Researcher: The target is an HTH merR-type domain-containing protein from Hyphomicrobiales: MDANTFDALGSSAIPGRSYAAEDVYTIGDLAREFGVTLRALRFYEDKGLLSPRREGLARLYSPSDRERLTVILKGKRLGFTLAEIRALVAAHEGHGGRDLALTRERCMTQLSQLERQRADIDAAIAELRDTADRLAAAA

The starting antibody Fv, numbered sequentially along each chain, is: VH: EVQLVQSGAEVKKPGSSVKVSCKASGYTFTNSFMHWVRQAPGQGLEWIGEIDPEDGFTNYNQKFKDRATLTVDKSTSTAYMELSSLRSEDTAVYYCARTPTQSDPKYGFDIWGQGTLVTVSS VL: DIQMTQSPSSVSASVGDRVTITCKASQGISNKLAWYQQKPGKSPKLLIYAAGNLQSGVPSRFSDSGSGTDFTLTISSLQPEDFATYFCQQYFDSPLTFGGGTKVEIK

This is the structural model for those sequences.
């Protein structure tokens, strides 16, 4: 067998055989890859954001579930609520310009909220800095 | 400043229930899971469960599932733990504690309440 | 449930000593481990999370090492305020579980 021997060991390269190749991930695989806990993955399943197949006691995640997890974690990093993340996951799996328009609109709304929060934080930092300077001068 | 302030000590009879409150301040209450942990006198720490204040999702230690109820009141930023069918072995200090965010599991419990002593005696 | 086995249960030490506390998980928990300090009559205080991340305001004499199942907390030069009980905790899987504690006492 040649350079494709690994394909023949795990693929349909062997004559007379048919393989149904599926990429599946265990809960441990996703926890390791994404740096999340098993608890978090079960939480996302309970919230309906991930839909693993059950095989005995094992949870088997598809490439689609892995992609959903990517969207979930990005949404949380950007400060979206769980309800908003559900919409982002649905839009990611939808079609065309309608999904794109919804995602862009939510993005701009969230950006505006984060910019407002940043301005408030900057103002608080400036007030604390000024207060600290006054206290040092009074010493 | 982030604070968790719990209700006062309780003395209860066996078979009764206790409801401990935990008022949060200084952060967005719905952005962090609230956890409940107890410590019997002179003993280690035991996790009771967790609640997501955003929608009330709960996850319990199986040991307490039939007796513990976690709730929140978002309008007052207050979490509650109710333990029913009390026994003498439930005598402990009960703590609320939070994680800093729901999104990244890199964190332990960074803020704890002061603890609530619940004494169960006849 | 993931069992957390902590040792020793107590240690007598002097100011300036190096103290090492170990924590072993019954199965792999990645780096999802936290260390807490608890003084009598007080709530626990977070020292270290995600194996190696020092909580803000915690002195640099505290460090940890390990991953998977075997973890250690080290106090490089023990100070008077470090006499307390120390707990490890895993937050990888439910139920969240704690080690039995290590009491660090003055010699």
């Amino acid at each position: 067998m040649d350079a494709n021997t690994f394909d023949a060991l795990g693929s349909s390269a062997i004559p007379g055989r048919s393989y149904a190749a599926e990429d599946v991930y265990t809960i441990g695989d996703l926890a390791r890859e994404f740096g999340v806990t098993l608890r978090a993955l079960r939480f996302y399943e309970d919230k309906g954001l991930l839909s693993p197949r059950r095989e005995g006691l094992a949870r088997l995640y598809s490439p689609s579930d892995r992609e959903r997890l990517t969207v979930i974690l990005k949404g949380k990093r950007l400060g979206f609520t769980l309800a908003e993340i559900r919409a982002l996951v649905a839009a990611h799996e939808g079609h065309g310009g309608r999904d794109l328009a919804l995602t862009r609109e939510r993005c701009m709304t969230q950006l505006s909220q984060l910019e407002r929060q940043r301005a408030d934080i900057d103002a608080a930092i400036a007030e604390l800095r000024d207060t600290a300077d006054r206290l040092a001068a009074a010493a | 400043e982030v604070q968790l302030v719990q209700s006062g000590a309780e003395v209860k009879k066996p078979g009764s229930s206790v409801k401990v409150s935990c008022k949060a301040s200084g952060y967005t209450f719905t952005n962090s899971f609230m956890h409940w942990v107890r410590q019997a006198p002179g003993q280690g720490l035991e996790w009771i469960g967790e609640i997501d204040p955003e929608d009330g999702f709960t996850n319990y230690n199986q040991k307490f599932k039939d007796r513990a109820t976690l709730t929140v009141d978002k309008s007052t930023s207050t979490a509650y733990m109710e333990l029913s069918s009390l026994r003498s072995e439930d005598t402990a200090v009960y703590y609320c504690a939070r994680t800093p965010t729901q999104s990244d599991p890199k964190y332990g419990f960074d803020i704890w309440g002061q603890g609530t002593l619940v004494t169960v005696s006849s | 449930d993931i069992q957390m086995t902590q040792s020793p249960s107590s240690v007598s030490a002097s100011v300036g000593d190096r103290v090492t506390i170990t924590c072993k998980a019954s199965q792999g928990i990645s780096n999802k481990l936290a260390w807490y300090q608890q003084k009598p009559g007080k709530s626990p205080k977070l020292l270290i999370y995600a194996a190696g991340n020092l909580q803000s305001g915690v002195p640099s004499r505290f460090s940890d090492s390990g991953s998977g199942t075997d973890f250690t907390l080290t106090i490089s030069s023990l100070q008077p305020e470090d006499f307390a009980t120390y707990f490890c905790q895993q937050y990888f899987d439910s139920p969240l579980t704690f080690g039995g504690g290590t009491k660090v006492e003055i010699k």

Modeller: Every structure and effect on binding described here is computed, not measured.

Researcher: What does VL F92->L + VL D93->V do?

Modeller: Predicted affinity is lower, so the start remains the reference. There, VL F92 rests against target A31, T37 and L38, with backbone hydrogen bonds to L38 and R39, while VL D93 contacts target L38 and forms a salt bridge with R42. The variant cannot be placed reliably, so the cost may lie in losing the ring, the charge or both.

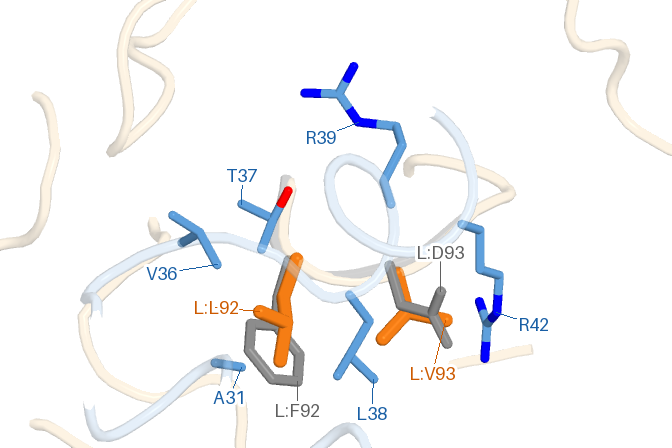
VL F92->L + VL D93->V overlaid on the reference pose near target L38 and R42, with old side chains gray, new ones orange and target residues blue. The close-ups each come from a single predicted structure, whose polar contacts are dashed; a bond that most other predictions lack is treated as absent in the text.

Researcher: And VH E50->D?

Modeller: It lowers predicted affinity and is dropped. VH E50 lies against target R39 and pairs with its charge. Aspartate is shorter and may not reach, though there is no dependable pose to confirm that.

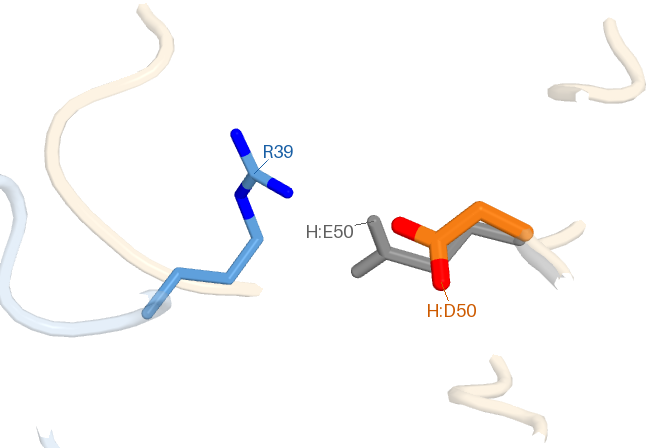
VH E50->D overlaid on the reference pose beside target R39.

Researcher: What about VH D52->Y + VH Q102->P?

Modeller: Predicted affinity is higher, and this design becomes the reference. VH 52 trades a salt bridge with target K47 for packing against F43. VH 102 goes from grazing target K76 to grazing Y44, and VH F57 loses contact with target K47. Contact between aromatic rings plausibly helps, but neither replacement is tested alone.

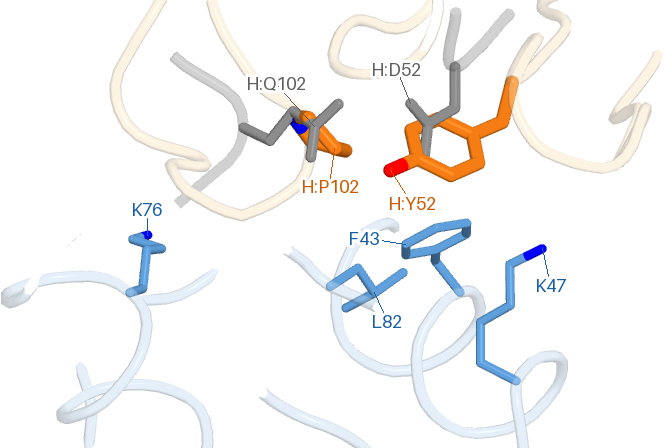
VH D52->Y + VH Q102->P with target F43, K47 and K76.

Researcher: How does VH D55->R fare?

Modeller: Predicted affinity is far lower, so the aspartate stays. It forms a salt bridge with target K47. The variant has no trustworthy pose, but arginine would presumably turn that attraction into repulsion.

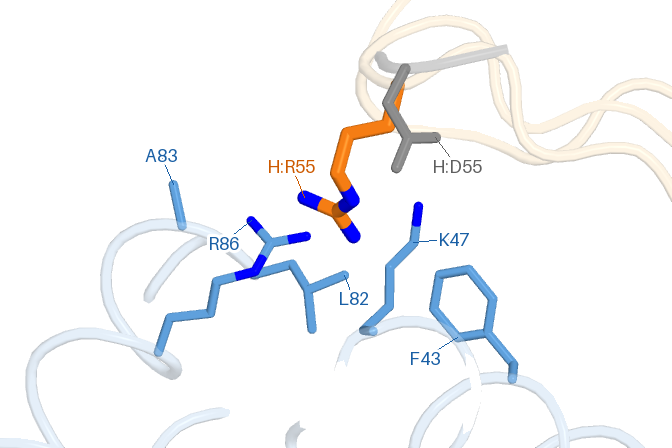
VH D55->R overlaid on the reference pose near target F43, K47 and R86.

Researcher: What comes of VL Y91->S + VL F92->W?

Modeller: Predicted affinity is about the same, and the reference stands. VL Y91 only brushes target T37 and R39, whereas serine makes a backbone hydrogen bond to R39. Tryptophan at VL 92 covers the same patch as phenylalanine, keeping the backbone bond to target L38 but losing that to R39. VH F57 also regains target K47. Gains and losses may cancel.

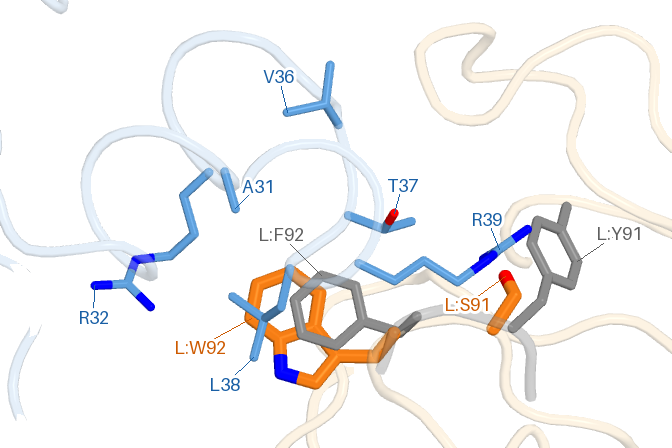
VL Y91->S + VL F92->W with target A31, T37, L38 and R39.

Researcher: And VH S103->Y + VL L96->Q?

Modeller: They leave predicted affinity essentially unchanged, and neither is kept. Tyrosine at VH 103 sits against target K76, as serine does. VL 96 moves from slight to closer contact with target R39, with no evident net benefit.

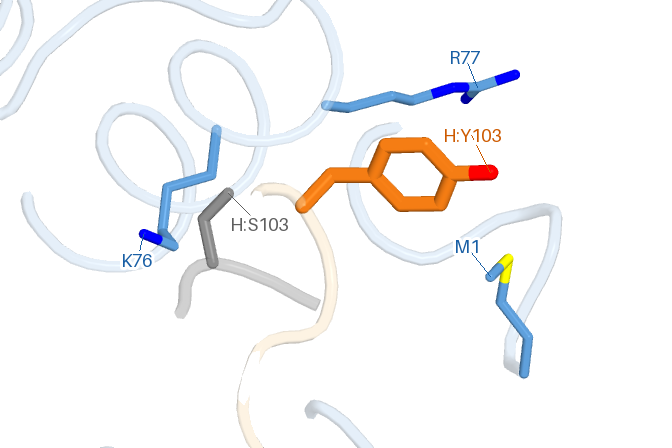
VH S103->Y near target K76 and R77, with the old binder overlaid on the new pose.

Researcher: What happens with VH F57->K + VL S94->D?

Modeller: This design has higher predicted affinity and takes over as the reference. VH F57 lies against target F43 and D46; lysine gives up F43 but adds a salt bridge to D46. VL S94 hardly reaches target R39 and R42, while aspartate forms salt bridges with them. Nearby, VH T101 now meets target F43, VH P102 meets target A40, and VH Y107 hydrogen-bonds to target R39. Each replacement supplies a complementary charge, so either could contribute.

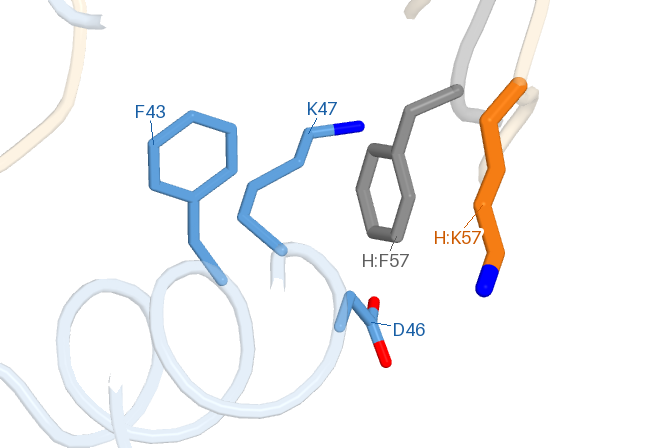
VH F57->K with target F43, D46 and K47.

Researcher: What does VL Y91->E do?

Modeller: Predicted affinity is much lower, so tyrosine is retained. In the current reference its ring packs against target T37, while glutamate only skims T37 and R39. The new contacts of VH T101, P102 and Y107 disappear too, suggesting that the ring helps support that VH loop.

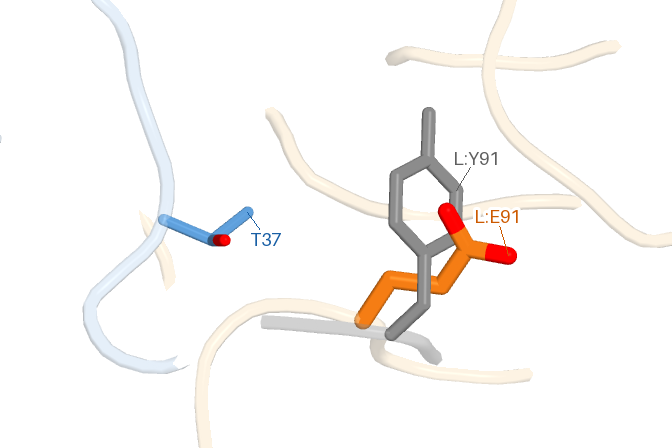
VL Y91->E beside target T37.

Researcher: How about VH P105->L + VL D94->G?

Modeller: The pair gives far lower predicted affinity and is set aside. VH 105 remains at the fringe of target K76. Glycine at VL 94 loses the salt bridges to target R39 and R42, and VH T101 and P102 come away from target F43 and A40. The missing charge is a plausible cause, though the proline's loss may also matter.

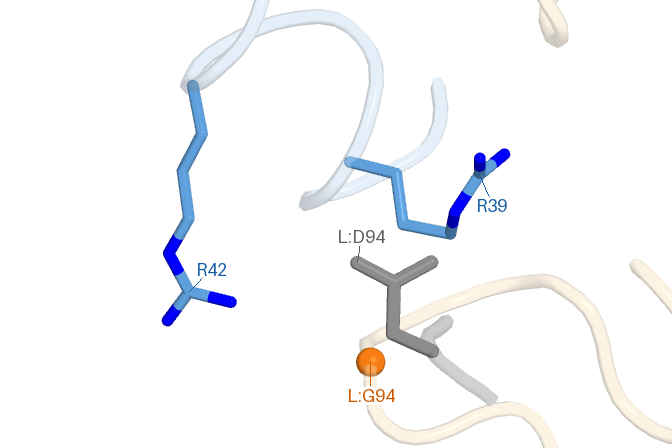
VL D94->G with target R39 and R42.

Researcher: And VL D94->E alone?

Modeller: Predicted affinity is far lower, and aspartate stays. Glutamate still touches target R39 and pairs with R42, but the salt bridge to R39 is gone, as is the contact of VH P102 with target A40. The charge is unchanged, so the extra length probably misplaces it.

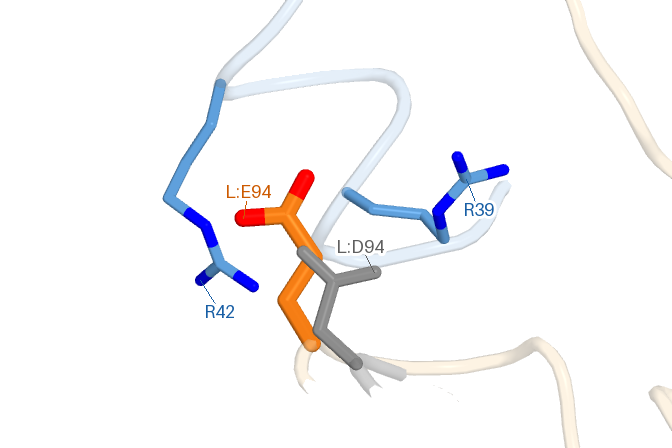
VL D94->E with target R39 and R42.

Researcher: What about VH S103->L + VL L96->V?

Modeller: Much lower predicted affinity leaves the reference as it is. VH S103 now only brushes target V36, A40, Y44, L73 and K76; leucine makes a backbone hydrogen bond to K76. VL 96 contacts target R39 either way. However, VH T101, P102 and Y107 lose target F43, A40 and R39, respectively, so one or both replacements may disturb the loop's fit.

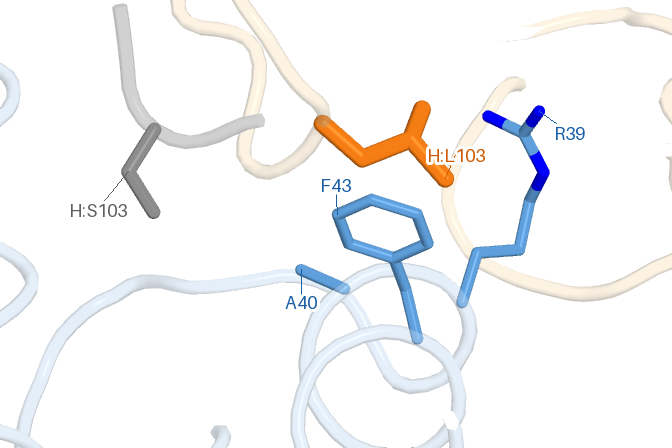
VH S103->L near target R39, A40 and F43, with the old binder overlaid on the new pose.

Researcher: How does VH F33->Q + VL Y91->H fare?

Modeller: Its predicted affinity is lower, and neither replacement carries forward. The close contacts of VH F33 with target F43 and VL Y91 with target T37 become marginal, and the same VH T101, P102 and Y107 contacts vanish. The more polar side chains seem to cover these surfaces poorly, but their effects cannot be separated.

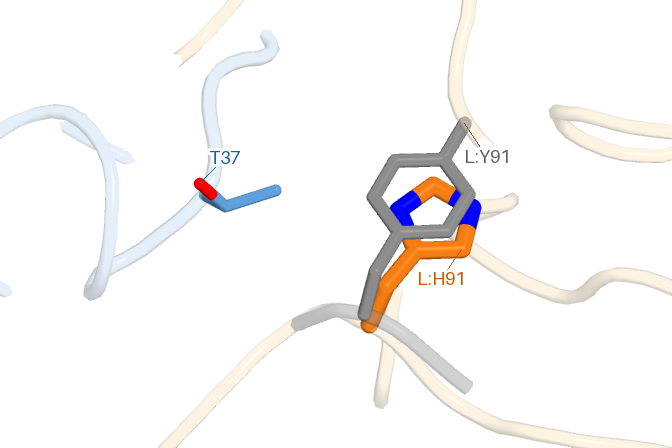
VL Y91->H beside target T37.

Researcher: What comes of VL D93->E?

Modeller: Predicted affinity is far lower, so it is discarded. VL D93 fits against target L38 while pairing with R42. A longer acid may not manage that geometry, but without a reliable pose the cause is uncertain.

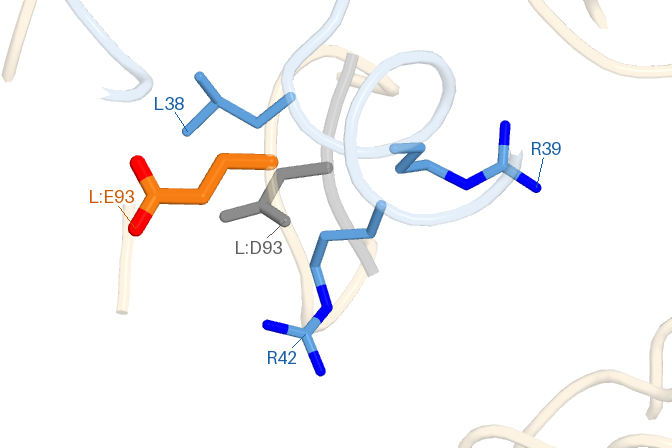
VL D93->E with target L38, R39 and R42.

Researcher: And VH S103->D?

Modeller: Predicted affinity is higher, making this the reference. Where serine makes only glancing contacts, aspartate nestles against target F43, Y44 and K76, hydrogen-bonding to Y44 and forming a salt bridge with K76. VH P102 loses target A40. A short acid appears to suit the neighbouring hydroxyl and positive charge, offering a pairing that tyrosine and leucine cannot.

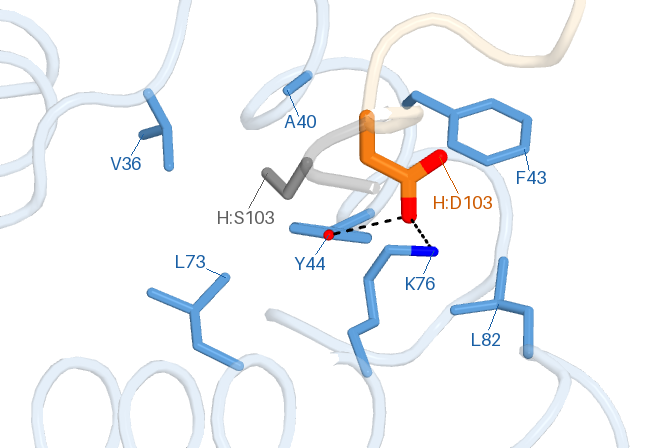
VH S103->D with target F43, Y44 and K76.

Researcher: Which design is best overall?

Modeller: The one carrying VH D52->Y + VH F57->K + VH Q102->P + VH S103->D + VL S94->D. Its predicted affinity is far higher than the start's, and its interface is modelled with moderate confidence. Its sequence is: VH: EVQLVQSGAEVKKPGSSVKVSCKASGYTFTNSFMHWVRQAPGQGLEWIGEIYPEDGKTNYNQKFKDRATLTVDKSTSTAYMELSSLRSEDTAVYYCARTPTPDDPKYGFDIWGQGTLVTVSS VL: DIQMTQSPSSVSASVGDRVTITCKASQGISNKLAWYQQKPGKSPKLLIYAAGNLQSGVPSRFSDSGSGTDFTLTISSLQPEDFATYFCQQYFDDPLTFGGGTKVEIK

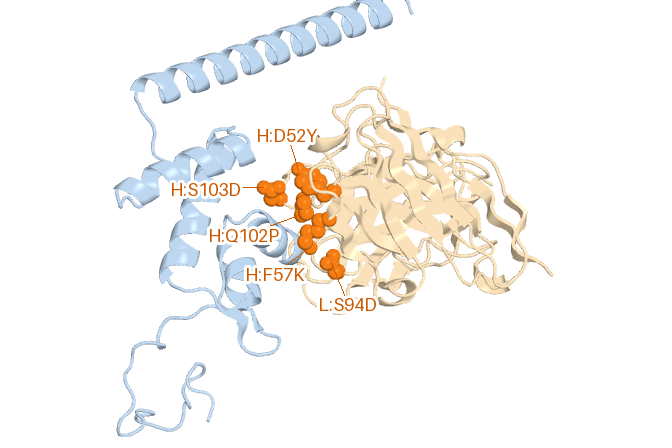
The whole final complex, with the target pale blue, the binder pale orange and side chains that differ from the start as orange spheres.

Researcher: What does this target want from a binder?

Modeller: The predictions favor complementary charges across a mostly helical surface. Acids at VH 50, VL 93 and VL 94 meet target R39 and R42, acids at VH 54 and 55 meet target K47, and aspartate at VH 103 meets target K76 and Y44. Lysine at VH 57 faces target D46.

They also favor aromatic packing: VH F33 and Y52 on target F43, VL Y91 on target T37, and VL F92 on target A31, T37 and L38, although only VL 91 is tested alone. VH T101, P102 and Y107 add contacts around target F43 and R39.

The predictions argue against a positive charge at VH 55, an acid at VL 91, and treating aspartate and glutamate as interchangeable. Reach appears to matter along with charge, with glutamate favored at VH 50 and aspartate at VL 93 and VL 94.